# Designing a minibinder against an ArsR family regulator

The target is an ArsR family transcriptional regulator from Chloroflexota, possibly a single domain of the protein.

Target sequence: MTTNEEKKKRTEMLVEMRKERRETVQRAQELLKAQQSARKALERALTGGPHSVPQLAQAVNMPAHEALWHIAAMKKYGIVAEAGTDESGDYYLYRLVKEA

The binder is a 67-residue miniprotein.

Starting binder sequence: GSNRRAYLEAIEELVEHAKRNPSKKPTAIEMVKGLAAMFDAEADLFSESDIEEIYEAVREALKILNQ

Computed backbone of the complex, before any changes:
Amino acid sequence: MTTNEEKKKRTEMLVEMRKERRETVQRAQELLKAQQSARKALERALTGGPHSVPQLAQAVNMPAHEALWHIAAMKKYGIVAEAGTDESGDYYLYRLVKEA
Amino acid sequence: GSNRRAYLEAIEELVEHAKRNPSKKPTAIEMVKGLAAMFDAEADLFSESDIEEIYEAVREALKILNQ
């Protein structure tokens, strides 16, 4: 293998690494957009009053663990707060903090 | 960043819920596994230390939920 072939292989590796970096950034941006859209849908559902995570998951048609994930983030950032439990006591209810 | 905290907080909520409602432990286990699969899909966007922290939280939660 000549020195020119080694340089060509190294250049091709660097080009491929840059493509992978760009694709990773693009995927992160798409995930962020999807997260923001999902959280807006959850906020809209909560304008109607306190809801449990299973109720929110059904209302916005997403898996319960995904709805919980968003609610956990929104609670951490002060967007939602716990508002007691449902009638059975099984689930916390969540409300918008800026609900006026 | 904020996604790491959301995973950790969601896992904590599931464990806390299952402690209050032991009959919900099987559902909590499935939801922790769902969060792990969700994280797997974006794990390459996280640092190695974040990956370790999240998977350790998953392992610990499943240990607690199976008690």

The site spans a target helix bearing His65, Leu68, Trp69, Lys75 and Lys76, a helical patch around Arg27, and a loop containing Asp90 and Tyr91. The binder meets it with its first two helices and nearby loops.

All structures and binding outcomes here come from computation, not measurement. Each trial alters the best design so far, called the parent, and is compared with it.

## The Trp69 helix and its flanks

Trial 1. What happens when binder Ser2 changes to Pro and Glu42 to Gln?

Prediction: The pair ranks better and is carried forward. In the first helix, Pro2 rests against target Tyr77, which serine only grazed. In the second, Gln42 settles against target Leu31, where glutamate made little contact. Binder Glu13 loses its salt bridge to target Lys75. Closer packing may explain the gain, but neither change can be credited alone.

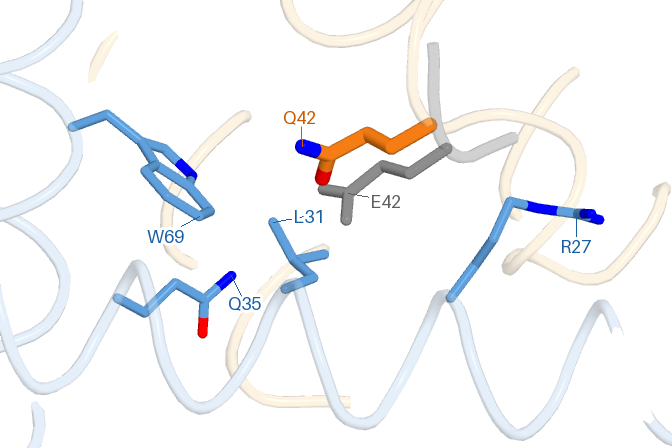
Glu42 to Gln near target Arg27, Leu31, Gln35 and Trp69, with the old side chain gray, the new one orange and target residues blue. Here and below, any dashes link polar atoms that lie close in one sampled model; a bond that most other predictions lack is treated as absent in the text.

Trial 2. How does Glu9 to Arg fare in the binder's first helix?

Prediction: The calculation disfavors it, and Glu9 stays. Glutamate forms a salt bridge with target Lys76. Arginine gives that up, touching target Ala72 and bringing a positive charge close to target Lys75. Trading attraction for repulsion is the likely cost.

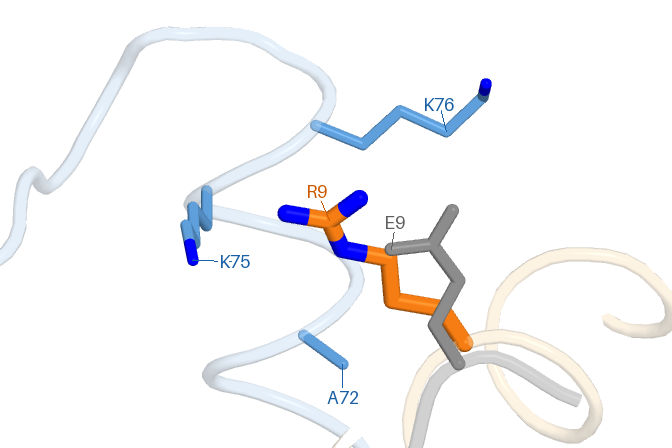
Glu9 to Arg beside target Ala72, Lys75 and Lys76.

Trial 3. What follows from Met38 to Ile in the binder's second helix?

Prediction: The variant ranks far lower and is dropped. Methionine lies against target Glu66 and Trp69, whereas the isoleucine variant cannot be placed reliably. A shorter, branched side chain may be unable to follow methionine's flexible path along this surface.

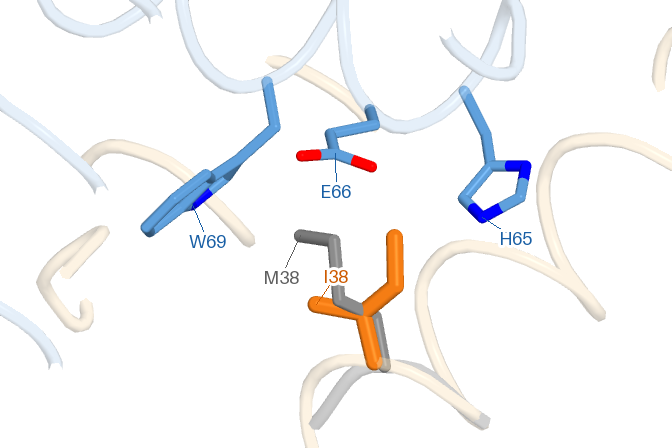
Met38 to Ile, overlaid on the parent's pose, with target His65, Glu66 and Trp69.

Trial 4. What does Ala6 to Lys do in the binder's first helix?

Prediction: Predicted binding is essentially unchanged, so the parent stands. Both side chains contact target Trp69 and Ala73, lysine presumably using its hydrocarbon stem. Nearby, binder Ala10 shifts from target Leu68 to Trp69, and binder Glu13 regains its salt bridge to target Lys75, with no net benefit.

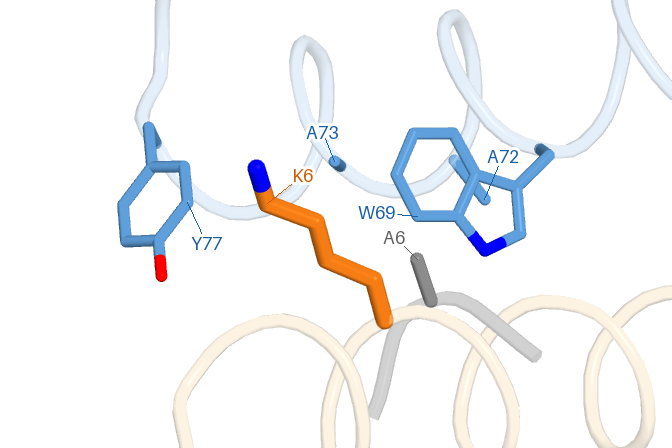
Ala6 to Lys among target Trp69, Ala72, Ala73 and Tyr77.

## From the Arg27 patch to the Asp90 loop

Trial 5. What is the effect of Leu45 to Phe in the loop after the binder's second helix?

Prediction: Predicted binding is improved, and Phe45 joins the parent. Leucine touches target Arg27 and Ala28; the larger ring also reaches Leu31, plausibly covering more nonpolar surface. Elsewhere, binder Asn3 gains a hydrogen bond to target Arg39 and a backbone hydrogen bond to Trp69, while binder Ala6 meets target Ala72. Some benefit may therefore be indirect.

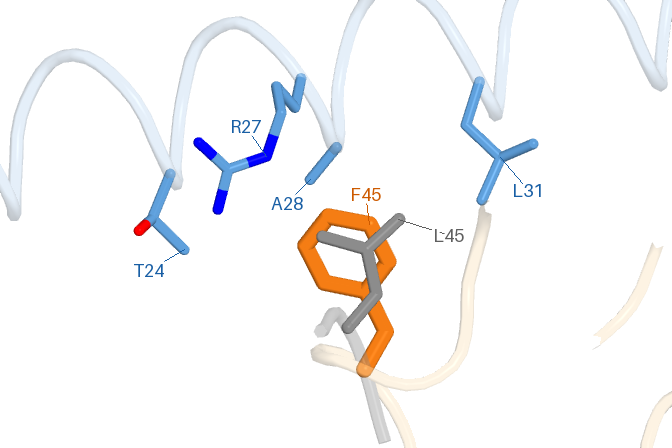
Leu45 to Phe beside target Thr24, Arg27, Ala28 and Leu31.

Trial 6. How do Tyr7 to Trp and His17 to Met fare together in the binder's first helix?

Prediction: They rank about level with the parent and are not kept. Trp7 contacts target Trp69, as tyrosine did. Met17 stays against target Tyr91 but lacks histidine's hydrogen bond to the Asp90 backbone. Binder Asn3 loses its contacts with target Arg39 and Trp69, while binder Asn21 and Lys24 engage target Asp90, perhaps compensating.

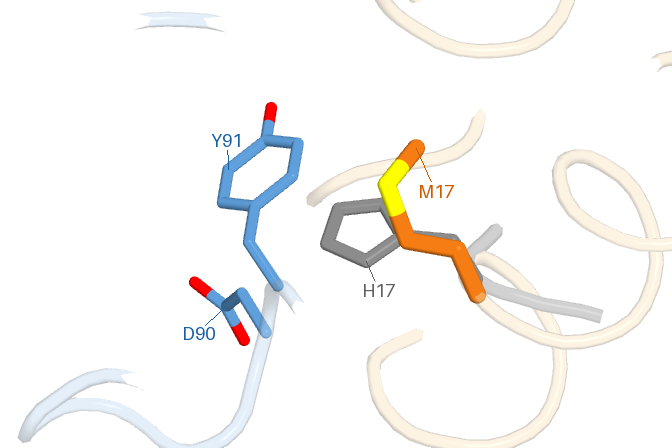
His17 to Met next to target Asp90 and Tyr91.

Trial 7. What about binder Tyr7 to Trp alone?

Prediction: This change is strongly disfavored by the calculation, and Tyr7 stays. Tyrosine rests on target Trp69, but the tryptophan variant has no dependable pose. The larger ring may be hard to accommodate. Comparison with trial 6 suggests that Met17 offsets the penalty there, though how is unclear.

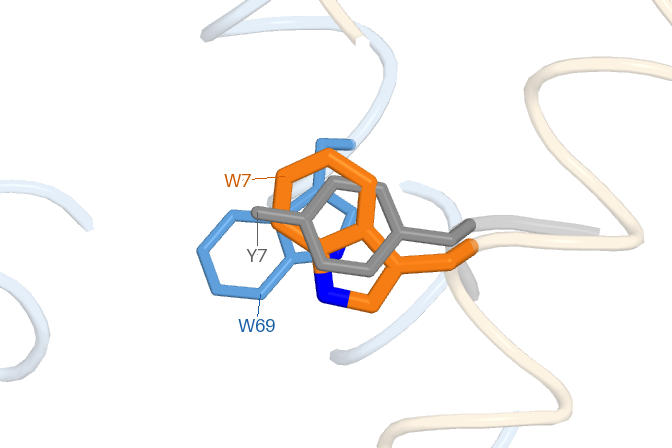
Tyr7 to Trp, overlaid on the parent's pose, with target Trp69.

Trial 8. What comes of Leu14 to Met in the binder's first helix with Gly34 to Gln in its second?

Prediction: The pair ranks far worse and is discarded. Met14 retains leucine's contact with target Leu68. Gln34 lies against target His65 and hydrogen-bonds to it, where glycine was almost out of reach. Binder Asn3 loses its backbone hydrogen bond to target Trp69. These contacts do not readily explain so large a drop, or show which change causes it.

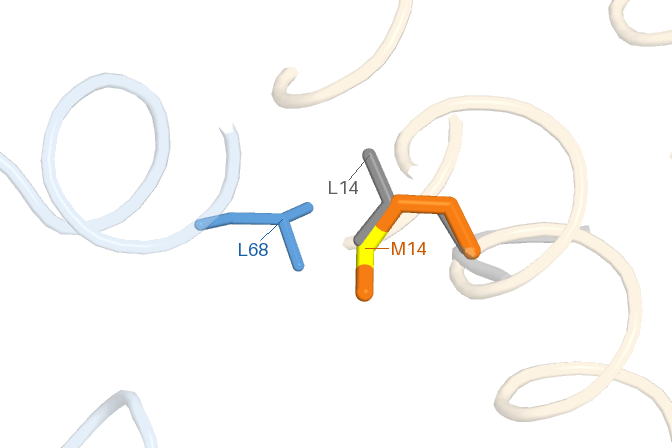
Leu14 to Met beside target Leu68.

Trial 9. Where do Asn3 to Ser and Tyr7 to Phe leave the binder?

Prediction: Predicted binding is greatly reduced, and neither change is kept. Ser3 only brushes target Trp69 and lacks the hydrogen bonds Asn3 made with Arg39 and Trp69. Phe7 still contacts Trp69, without tyrosine's hydroxyl. Binder Glu9 also stops packing against target Lys76. The start of the helix may be less well anchored, though either change could be responsible.

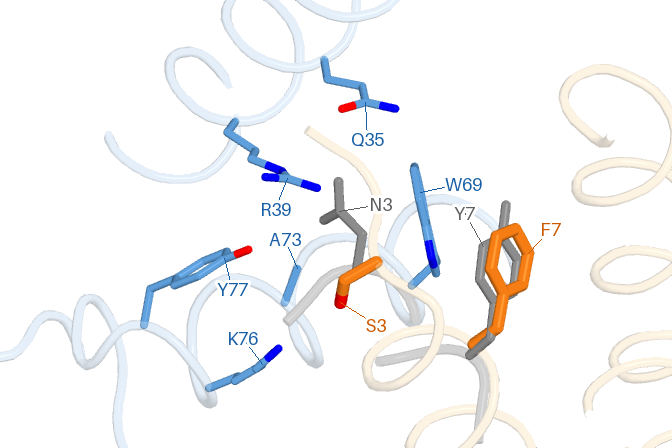
Asn3 to Ser and Tyr7 to Phe with target Gln35, Arg39, Trp69, Ala73, Lys76 and Tyr77.

Trial 10. What happens with His17 to Arg in the binder's first helix and Lys24 to Leu in its second?

Prediction: The combination ranks much lower, leaving the parent in place. His17 hydrogen-bonds to the backbone of target Asp90 and leans on Tyr91, which Lys24 only skims. The variant's placement is too uncertain to reveal new contacts or separate the two effects.

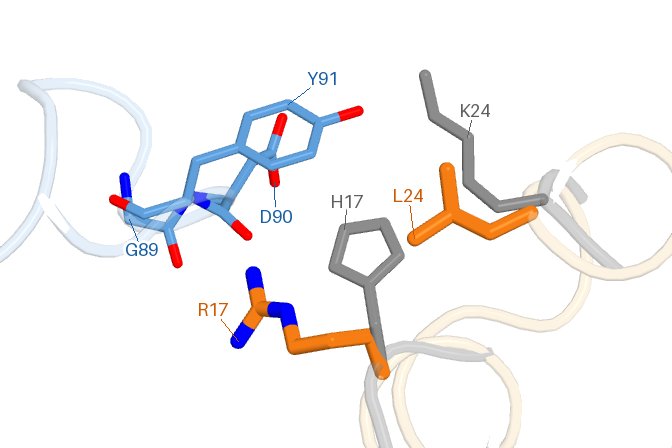
His17 to Arg and Lys24 to Leu, overlaid on the parent's pose, with target Gly89, Asp90 and Tyr91.

## Along the binder's two interface helices

Trial 11. How does binder Glu9 to Asp compare?

Prediction: The ranking holds about steady, and Glu9 remains. In this parent, glutamate forms salt bridges with target Lys75 and Lys76. The shorter aspartate keeps the Lys76 bridge, while binder Lys24 gains a hydrogen bond to target Tyr91. Alongside trial 2, this suggests that charge matters more than length here.

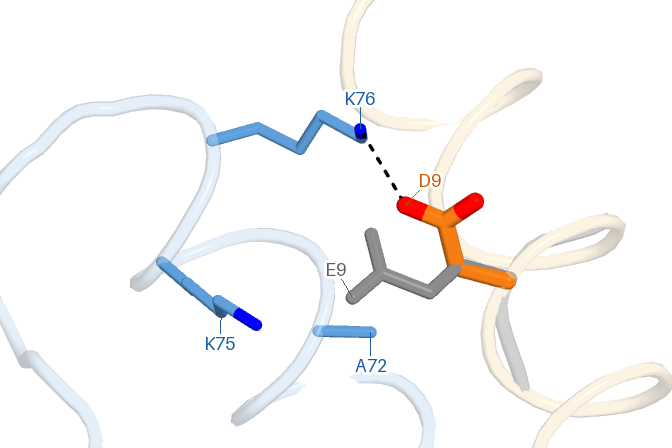
Glu9 to Asp near target Ala72, Lys75 and Lys76.

Trial 12. What does Leu35 to Pro do in the binder's second helix?

Prediction: The calculation strongly disfavors it, so Leu35 stays. Leucine sits against target His65; with proline, no trustworthy pose emerges. Proline cannot donate a backbone hydrogen bond and probably distorts this helix, which also carries Met31 and Met38.

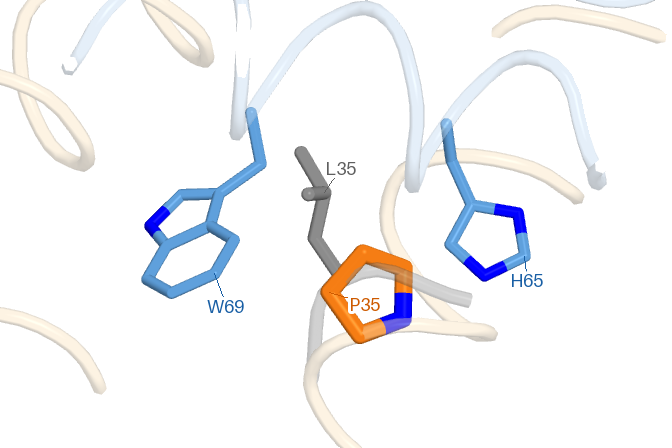
Leu35 to Pro, overlaid on the parent's pose, with target His65 and Trp69.

Trial 13. What results from binder Pro2 to Ser with Asn3 to Phe?

Prediction: The variant ranks far worse and is set aside. Ser2 keeps contact with target Tyr77 and adds a hydrogen bond to it. Phe3 touches target Trp69 but loses asparagine's hydrogen bonds to Arg39 and Trp69. Binder Glu9 also loses its salt bridge to target Lys75. As in trial 9, replacing Asn3 is a plausible cause, but it is not isolated.

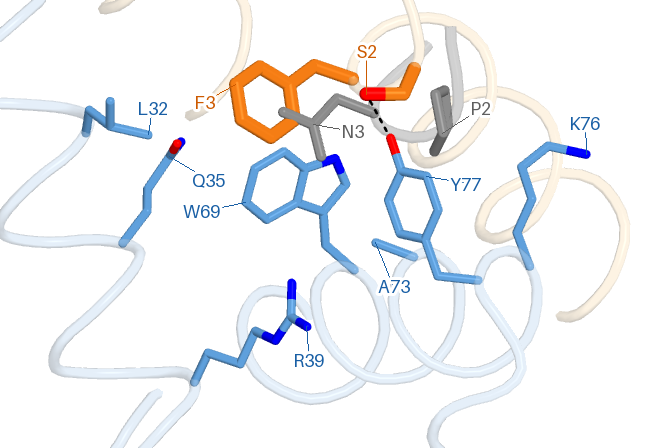
Pro2 to Ser and Asn3 to Phe with target Leu32, Gln35, Arg39, Trp69, Ala73, Lys76 and Tyr77.

Trial 14. How do binder Ala6 to Ile and Tyr7 to Trp behave together?

Prediction: Predicted binding falls sharply, and the pair is dropped. In the parent, Ala6 nestles against target Trp69, Ala72 and Ala73, with Tyr7 also on Trp69. The variant cannot be positioned with confidence. Trp7 alone is already heavily penalized, so this says little about Ile6.

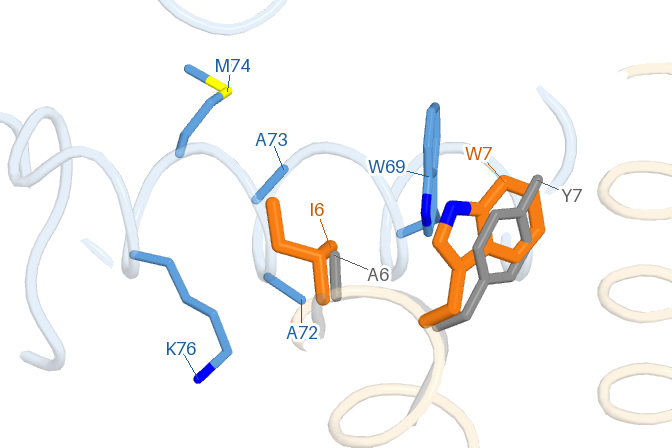
Ala6 to Ile and Tyr7 to Trp, overlaid on the parent's pose, with target Trp69, Ala72, Ala73, Met74 and Lys76.

Trial 15. What is the effect of Glu13 to Val in the binder's first helix?

Prediction: The change ranks higher and is carried forward. Glutamate makes only glancing contact with target Leu68, Tyr92 and Tyr94. Valine fits against Leu68, joining binder Ala10 and Leu14. Binder Glu9 now also touches target Ala72, though it nears the like-charged Glu82. A nonpolar side chain probably suits Leu68 better than a poorly paired charge.

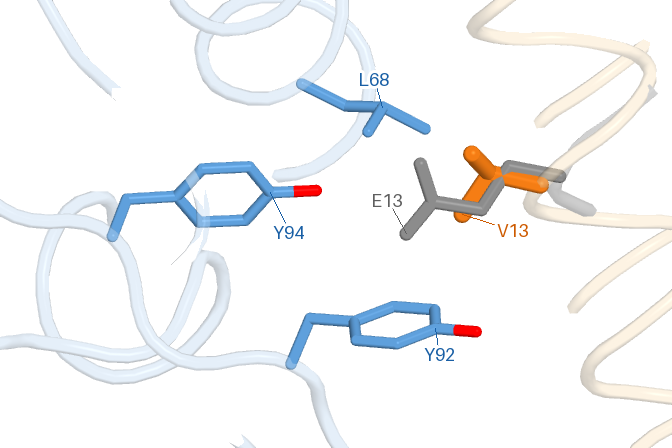
Glu13 to Val near target Leu68, Tyr92 and Tyr94.

Trial 16. How does binder Tyr7 to Trp fare with Val13 present?

Prediction: It ranks far lower, and Tyr7 is retained. Trp7 keeps contact with target Trp69, but binder Asn3 loses its hold on target Arg39 and Trp69. The bulkier ring may displace the start of the helix. The same loss occurs in trial 6 without a net penalty, so it is at most a partial explanation.

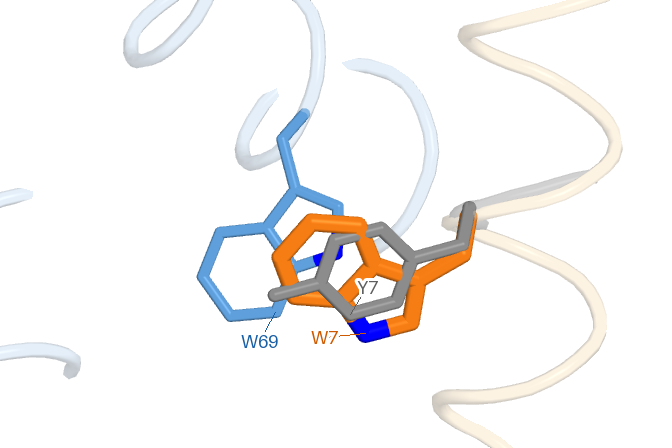
Tyr7 to Trp against target Trp69.

Trial 17. What follows from Met31 to Glu in the binder's second helix?

Prediction: Predicted binding is about the same, and Met31 stays. Methionine contacts target Ala64 and His65. Glutamate gives up Ala64 but remains against His65, hydrogen-bonding to its side chain and backbone. The polar gains may balance the lost packing.

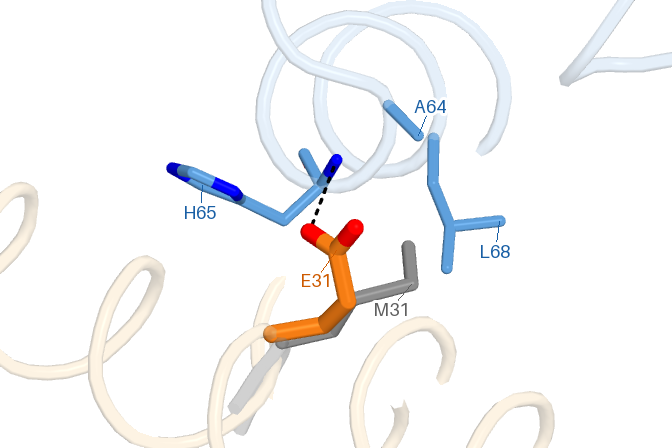
Met31 to Glu beside target Ala64, His65 and Leu68.

## The whole interface

The best design comes from trial 15 and carries Ser2 to Pro, Glu13 to Val, Glu42 to Gln and Leu45 to Phe. It ranks far better than the starting design, and its predicted interface is confident.

Final binder sequence: GPNRRAYLEAIEVLVEHAKRNPSKKPTAIEMVKGLAAMFDAQADFFSESDIEEIYEAVREALKILNQ

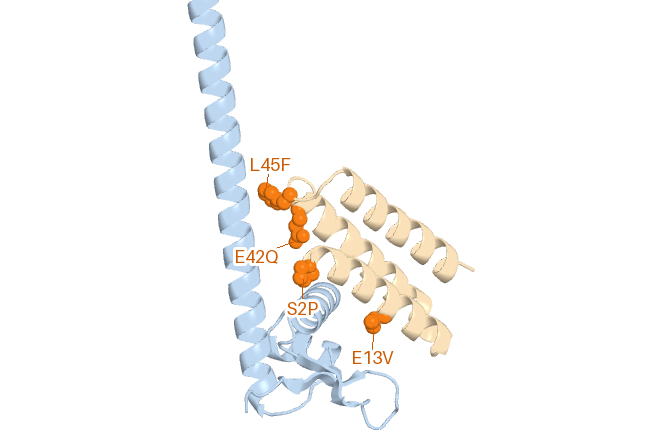
The final complex, with the target pale blue, the binder pale orange and side chains that differ from the start as orange spheres.

Against this target, the predictions favor nonpolar cover for Leu68 and Trp69. Binder Ala10, Val13 and Leu14 meet the former, while Ala6, Tyr7 and Met38 surround the latter. They also favor an aromatic ring at binder position 45 over target Arg27, Ala28 and Leu31. Binder Pro2 and Gln42 are supported only as a pair.

Among polar contacts, the predictions favor an acid at binder position 9, facing target Lys75 and Lys76. Binder Asn3, bonded to target Arg39 and Trp69, appears worth keeping, although it is never changed alone. Binder His17 meets the target's Asp90 loop and Asp44 pairs with target Arg27, but neither is shown to be essential. Binder position 6 tolerates lysine, and position 31 accepts glutamate.

The calculations advise against arginine at binder position 9, isoleucine at 38, proline at 35 and, in most settings tried, tryptophan at 7.